A methionine on a helix of the target, a PqqD family protein from unclassified Theionarchaea, lies under a cluster of hydrophobic side chains from the binder, a nanobody. Beside that helix, a target strand pairs with the nanobody's backbone. All structures and outcomes here are a structural model's predictions, plausible but untested by experiment.

Target sequence: MRLFVVKTGGRTLRVRKEDFGCAILDRDLYVEGNETVYKVLELFSQGKTLEEAIHILAERENASPEEVRKDVLSLIKMFNDFGWFCEFTETEGE

Starting nanobody: QVQLVESGGGSVQPGGSLRLSCVVSGYIDSIDSVGWFRQVPGKGLEWVSGIVLSLDVKYYADSVKGRFTISQDNAKNTVYLQMNSLKPEDTAMYYCAASPTASRRESAYDYWGKGTQVTVSS

Residues are numbered sequentially along each chain, not by an antibody scheme. Every substitution is in the binder, and each variant is made from and compared with the reference, the best design so far.

## Variant 1

K58 in CDR2 pairs backbone to backbone with target E32. A102 in CDR3 hydrogen-bonds through its backbone to target D81 and rests on F82. Do K58->R and A102->K make binding tighter, looser or the same?

Prediction: Much looser. The model finds no reliable pose, so neither substitution can be blamed individually.

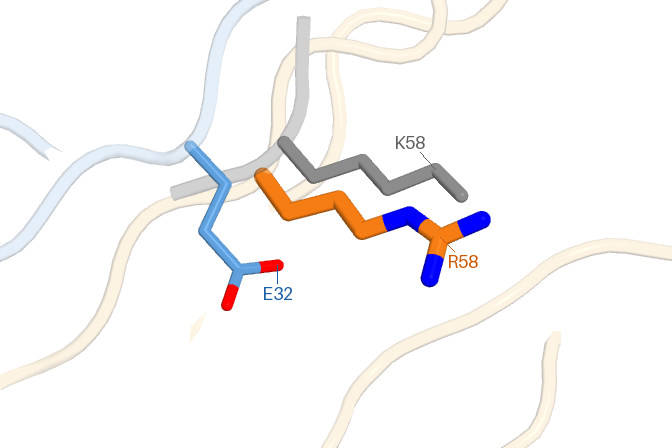
K58->R beside target E32, with the old side chain gray, the new one orange and target residues blue. Each close-up shows one of several predicted models, with close polar atoms joined by dashes; a bond that most other predictions lack is treated as absent in the text.

## Variant 2

T101 in CDR3 lies against target D81, which A102 also holds. If T101->S and A102->R were made, would binding suffer?

Prediction: Yes, badly. S101 only grazes D81. R102 keeps the backbone bond but trades target F82 for M78 and D81, and comes close to K77. Bulk and repulsion between positive charges may both count against it.

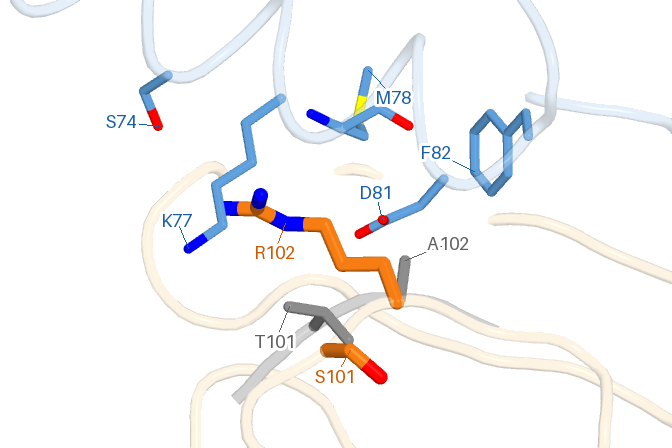
A102->R and T101->S with target S74, K77, M78, D81 and F82.

## Variant 3

K58 and A102 use their backbones to bond with target E32 and D81. Is it true that K58->W and A102->N would leave binding unaffected?

Prediction: No, it would drop sharply. No dependable complex emerges. A backbone bond survives only if the side chain fits too, and one of these may not.

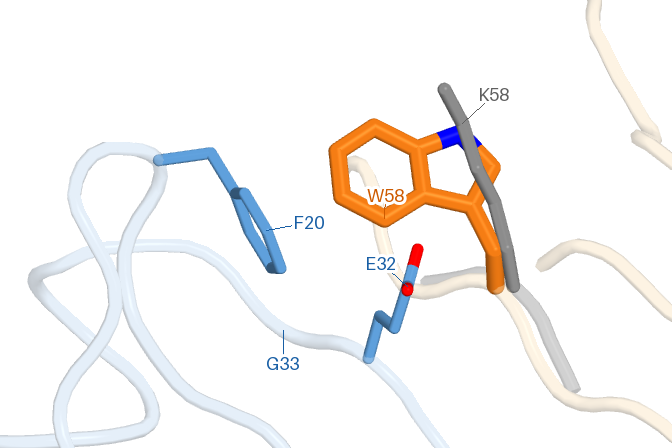
K58->W with target F20, E32 and G33.

## Variant 4

Y59 in CDR2 covers target L29, V31 and F82. R104 in CDR3 forms a salt bridge with target D28 and leans on L29. Would the Y59->V, R104->N variant bind less well than the reference?

Prediction: Yes, less well. V59 reaches the same residues, while N104 loses the salt bridge and merely brushes L29 and F82. Both are smaller, so the hydrophobic patch is probably less well covered.

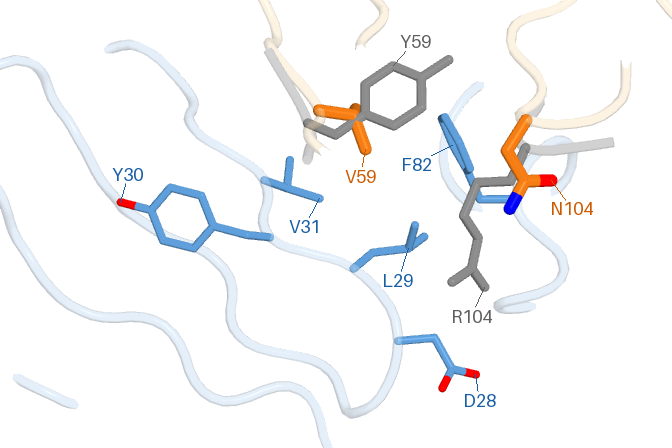
Y59->V and R104->N with target D28, L29, Y30, V31 and F82.

## Variant 5

T101 and A102 meet the target helix at D81, with A102 also on F82. What is the verdict on T101->Y with A102->R?

Prediction: Far looser. The binder has no convincing placement. This is again an enlargement of A102, suggesting little room there, though the tyrosine may contribute.

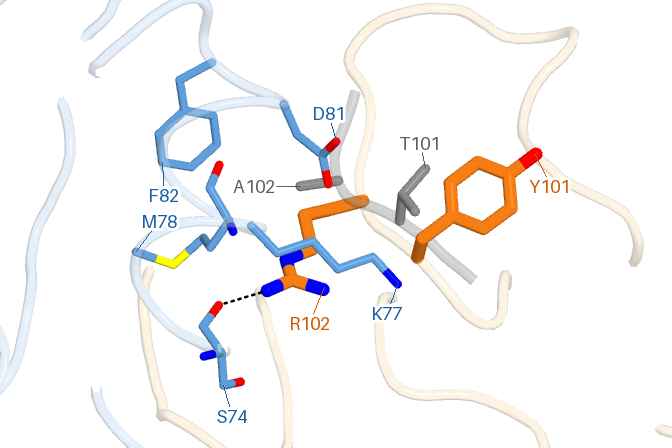
A102->R and T101->Y with target S74, K77, M78, D81 and F82.

## Variant 6

D32 in CDR1 has no steady target contact, and T101 touches target D81. Would binding suffer with D32->F and T101->R?

Prediction: No, it would improve, and this variant becomes the reference. F32 settles on target S74, K77 and M78, while R101 stays against D81. Binder L55 also reaches target D71, and the backbone of binder P100 bonds to K77. Added helix coverage and a positive charge near acidic D81 are both plausible causes.

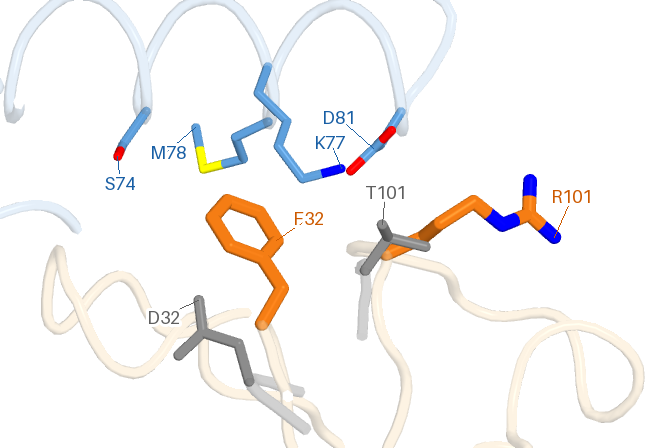
D32->F and T101->R with target S74, K77, M78 and D81.

## Variant 7

D56 in CDR2 skims target E32, and K58 pairs with its backbone. Would D56->N and K58->T leave binding unaffected?

Prediction: Yes, essentially, so the reference stays. Both positions keep their contacts. Binder A102 gains packing on target D81 as L55 leaves D71. The strand pairing apparently does not need lysine.

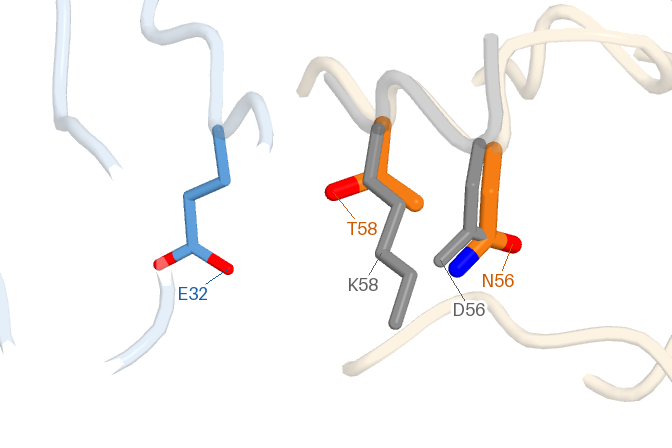
K58->T and D56->N beside target E32.

## Variant 8

K58 bonds to target E32, whereas A108 in CDR3 has no lasting contact. Would the K58->T, A108->R variant bind less well than the reference?

Prediction: No, about as well, and it is not kept. T58 preserves the backbone bond, as expected of a residue comfortable in strands. R108 finds no steady partner.

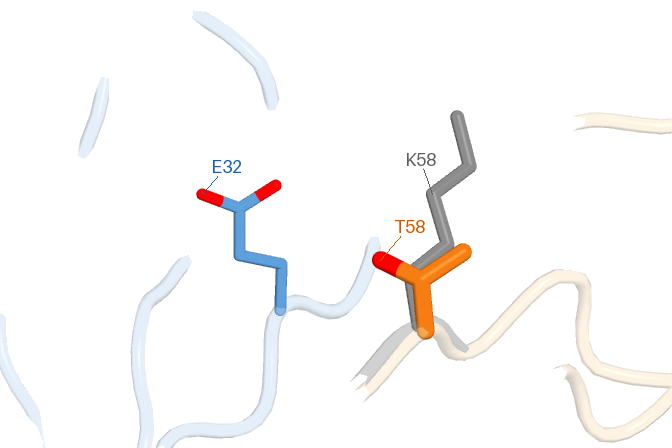
K58->T beside target E32.

## Variant 9

L55 in CDR2 lies along target D71, S74, L75 and M78, and A102 sits at D81 and F82. Is binding tighter, looser or the same with L55->T and A102->D?

Prediction: Much looser. No trustworthy pose remains. Threonine offers the helix less hydrophobic surface, and aspartate would put a negative charge beside D81. Either could be responsible.

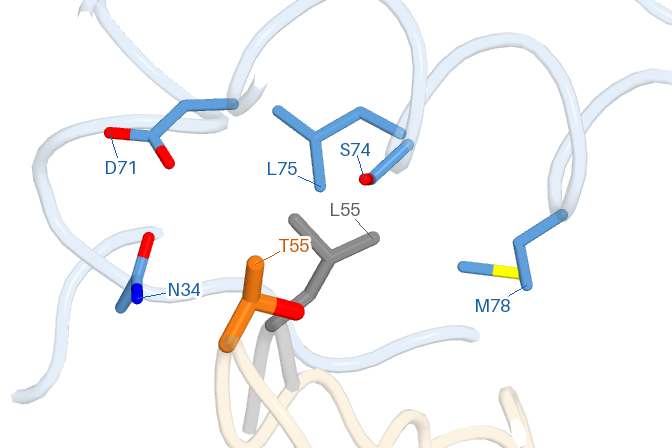
L55->T with target N34, D71, S74, L75 and M78.

## Variant 10

S54 in CDR2 just reaches target S74, while R104 pairs with D28 and touches L29. If S54->N and R104->W were made, would binding suffer?

Prediction: No, it would hold steady, leaving the reference unchanged. N54 hydrogen-bonds to S74, and W104 lies on target L29 and F82. These gains may offset the lost salt bridge, which appears replaceable.

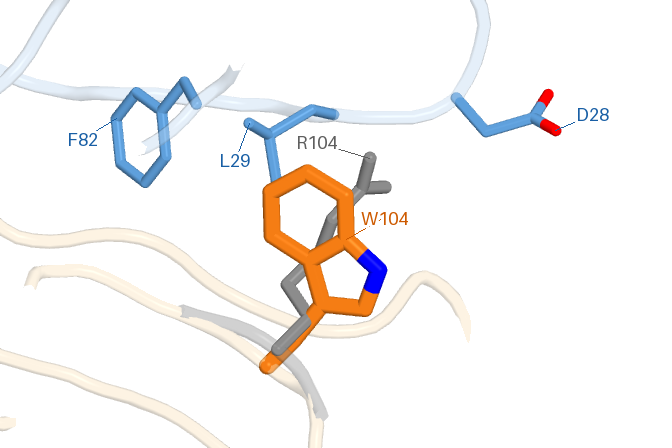
R104->W with target D28, L29 and F82.

## Variant 11

L55 covers the target helix around L75 and M78, and Y59 covers L29, V31 and F82. Is it true that L55->A and Y59->Q would make no difference to binding?

Prediction: No, it would fall steeply. The model cannot place the binder with confidence, likely because both of these nonpolar patches lose hydrophobic cover together.

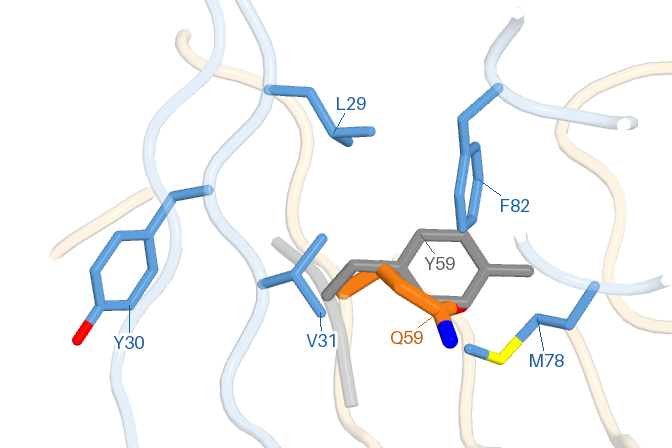
Y59->Q with target L29, Y30, V31, M78 and F82.

## Variant 12

F32 rests on target S74, K77 and M78, and K58 pairs with E32. Would F32->T with K58->R bind less well than the reference?

Prediction: No, about as well, and the reference stands. R58 keeps the backbone bond, while T32 has no steady contact. Binder L55 loses target D71 and S74, P100 loses K77, and A102 gains packing on D81. The aromatic ring thus seems dispensable, and the tolerance of R58 points to A102->K as the trouble in variant 1.

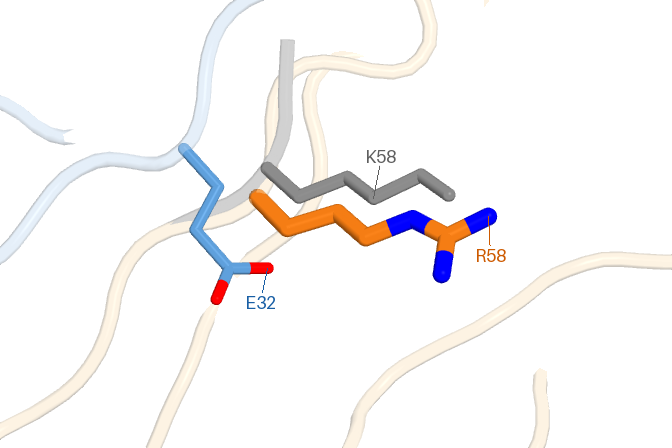
K58->R beside target E32.

## Variant 13

A102 touches target D81 and F82, and R104 touches D28 and L29. What is the verdict on A102->F with R104->F?

Prediction: Far looser. There is no credible pose. Since position 104 has accepted tryptophan, crowding at 102 is the likelier cause.

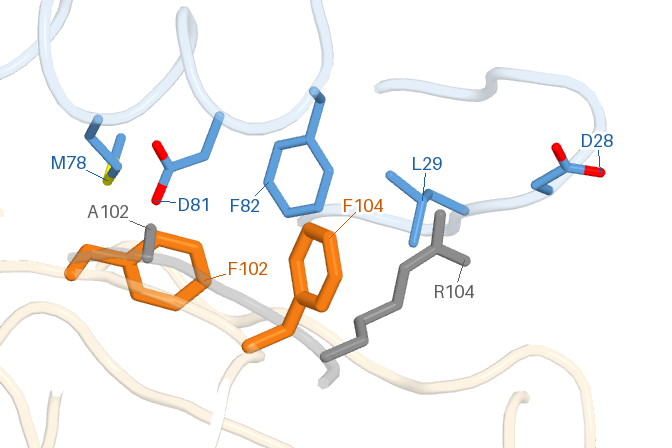
A102->F and R104->F with target D28, L29, M78, D81 and F82.

## Variant 14

F32 lies on target S74, K77 and M78, and P100 in CDR3 bonds through its backbone to K77. Would F32->T and P100->K hurt binding?

Prediction: No, binding would improve, making this the reference. Neither new residue holds a steady contact. Binder A102 gains packing on target D81, L55 loses D71 and S74, and R104 nears the like-charged target R11. These contacts do not explain the gain, though removing proline may let CDR3 settle differently.

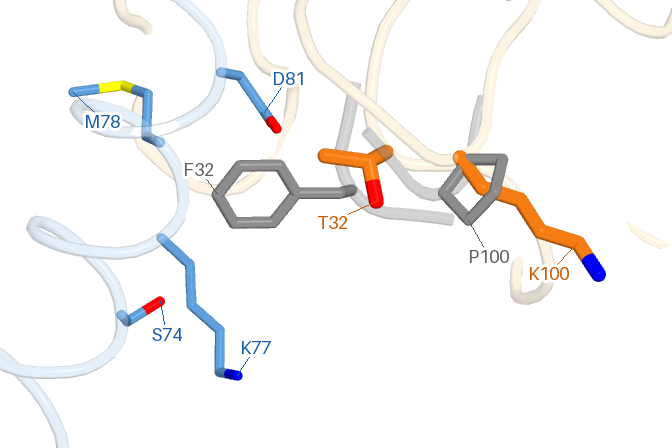
F32->T and P100->K with target S74, K77, M78 and D81.

## Variant 15

R101 now only grazes target D81, and R105 in CDR3 has no steady partner. Would binding be unaffected by R101->T and R105->S?

Prediction: No, it would drop. T101 skims target K77 and D81, S105 makes no lasting contact, and binder L55 regains target S74. The contacts explain little, but losing positive charge near an acidic surface may matter.

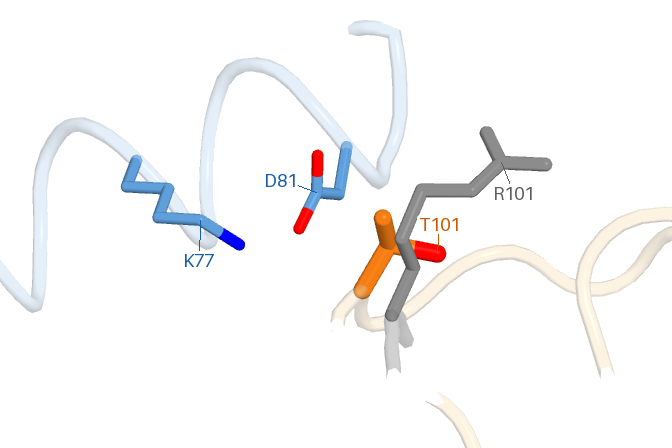
R101->T with target K77 and D81.

## Variant 16

R101 brushes target D81. R104 forms its salt bridge with D28, touching L29 and lying near R11. Would the R101->K, R104->L variant bind less well than the reference?

Prediction: Yes, far less well. K101 lies against D81, and L104 keeps only L29. Binder A102 loses its packing on D81, although L55 gains target S74 and K100 bonds to K77. Leucine may fall short because it offers neither arginine's salt bridge nor tryptophan's reach to F82.

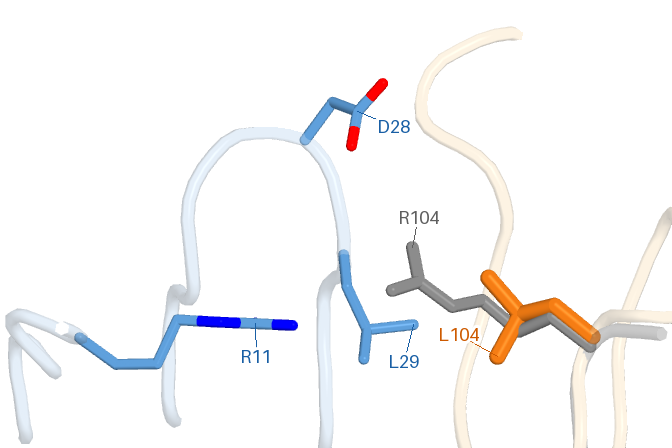
R104->L with target R11, D28 and L29.

## Variant 17

R101 lightly touches target D81, while A102 bonds to it and nestles against both D81 and F82. Do R101->T and A102->S tighten binding, loosen it or leave it the same?

Prediction: About the same, so neither is kept. T101 grazes target K77 and D81, and S102 retains alanine's contacts, probably because it is nearly as small. Binder L55 gains a backbone bond to target N34, and V57 reaches F82.

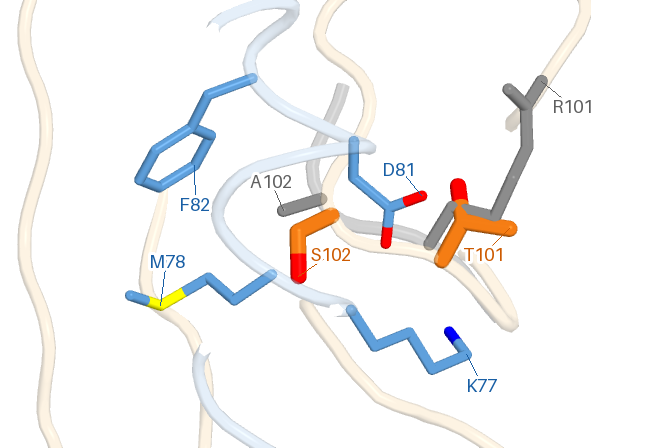
A102->S and R101->T with target K77, M78, D81 and F82.

## Variant 18

D56 makes glancing contact with target E32, and A108 has no steady contact. If D56->N and A108->R were made, would binding suffer?

Prediction: No, it would improve, and both join the reference. Neither position changes its contacts, but binder R101 forms a salt bridge with target D81, and L55 a backbone bond to N34. A more positive binder may suit this acidic site. Each substitution was neutral earlier alongside K58->T, so neither earns sole credit.

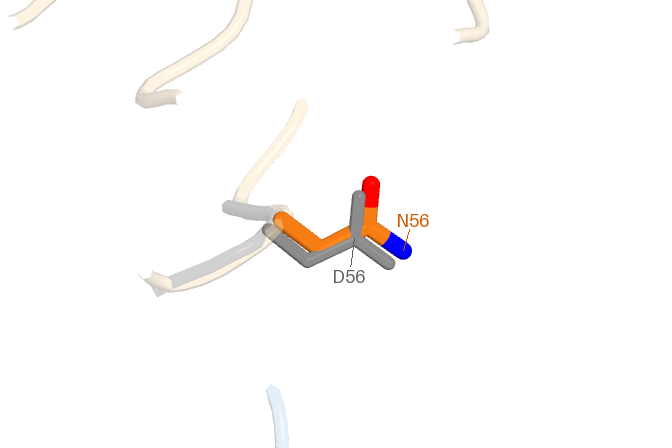
Close-up of D56->N, with no target residue near enough to be drawn.

## Variant 19

Y59 covers target L29, V31 and F82, and R105 now touches E94. Is it true that Y59->G and R105->G would leave binding unaffected?

Prediction: No, it would fall sharply. No reliable pose is found. Glycine removes both side chains and loosens the backbone, and uncovering the patch beneath Y59 is probably costly.

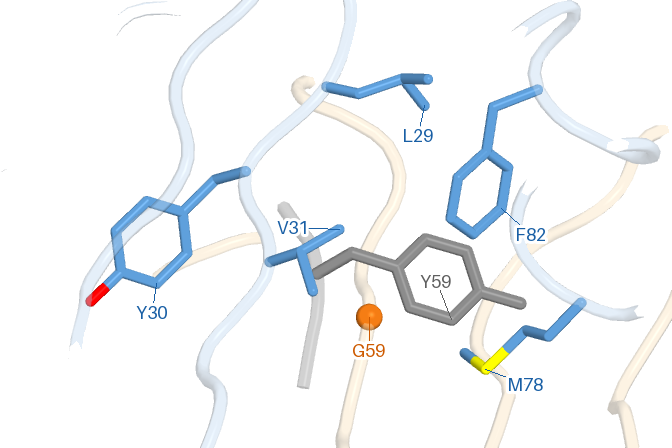
Y59->G with target L29, Y30, V31, M78 and F82.

## The resulting design

Variant 18 is the best overall, with a confidently modelled interface and far better predicted binding than the start. Its net changes are D32->T, D56->N, P100->K, T101->R and A108->R.

Final nanobody: QVQLVESGGGSVQPGGSLRLSCVVSGYIDSITSVGWFRQVPGKGLEWVSGIVLSLNVKYYADSVKGRFTISQDNAKNTVYLQMNSLKPEDTAMYYCAASKRASRRESRYDYWGKGTQVTVSS

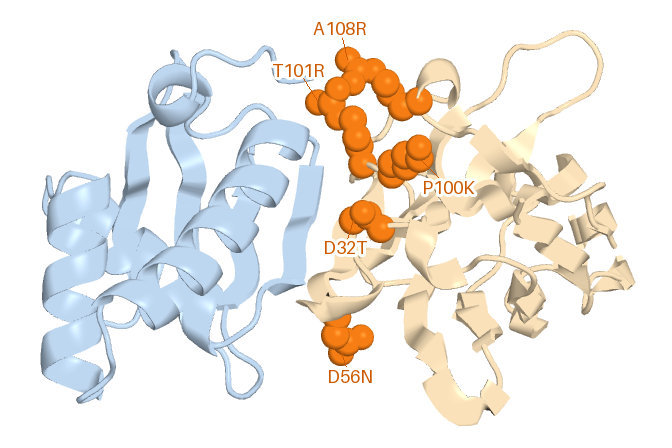
The final complex, with the target pale blue, the binder pale orange and side chains that differ from the start as orange spheres.

## What the target wants

The predictions favor hydrophobic cover on two patches: binder V52, L55 and V57 over target M78, with L55 also on L75, and binder Y59 over target L29, V31 and F82, with W47 also on L29. Every variant that shrinks L55 or Y59 fares worse, though each carries a second substitution.

Binder positions 58, 60 and 62 pair with the backbone of target E32, Y30 and D28. Position 58 accepts lysine, arginine or threonine. Position 102, bonded to target D81, appears to need a small side chain, alanine or serine.

Around this core, the model favors positive charge, with binder R101, R104 and R105 facing target D81, D28 and E94. Arginine is not indispensable at 101 or 104: threonine holds level at 101 alongside S102, and tryptophan at 104 alongside N54. The predictions argue against enlarging or charging position 102, thinning the hydrophobic cover, or putting asparagine or leucine at 104.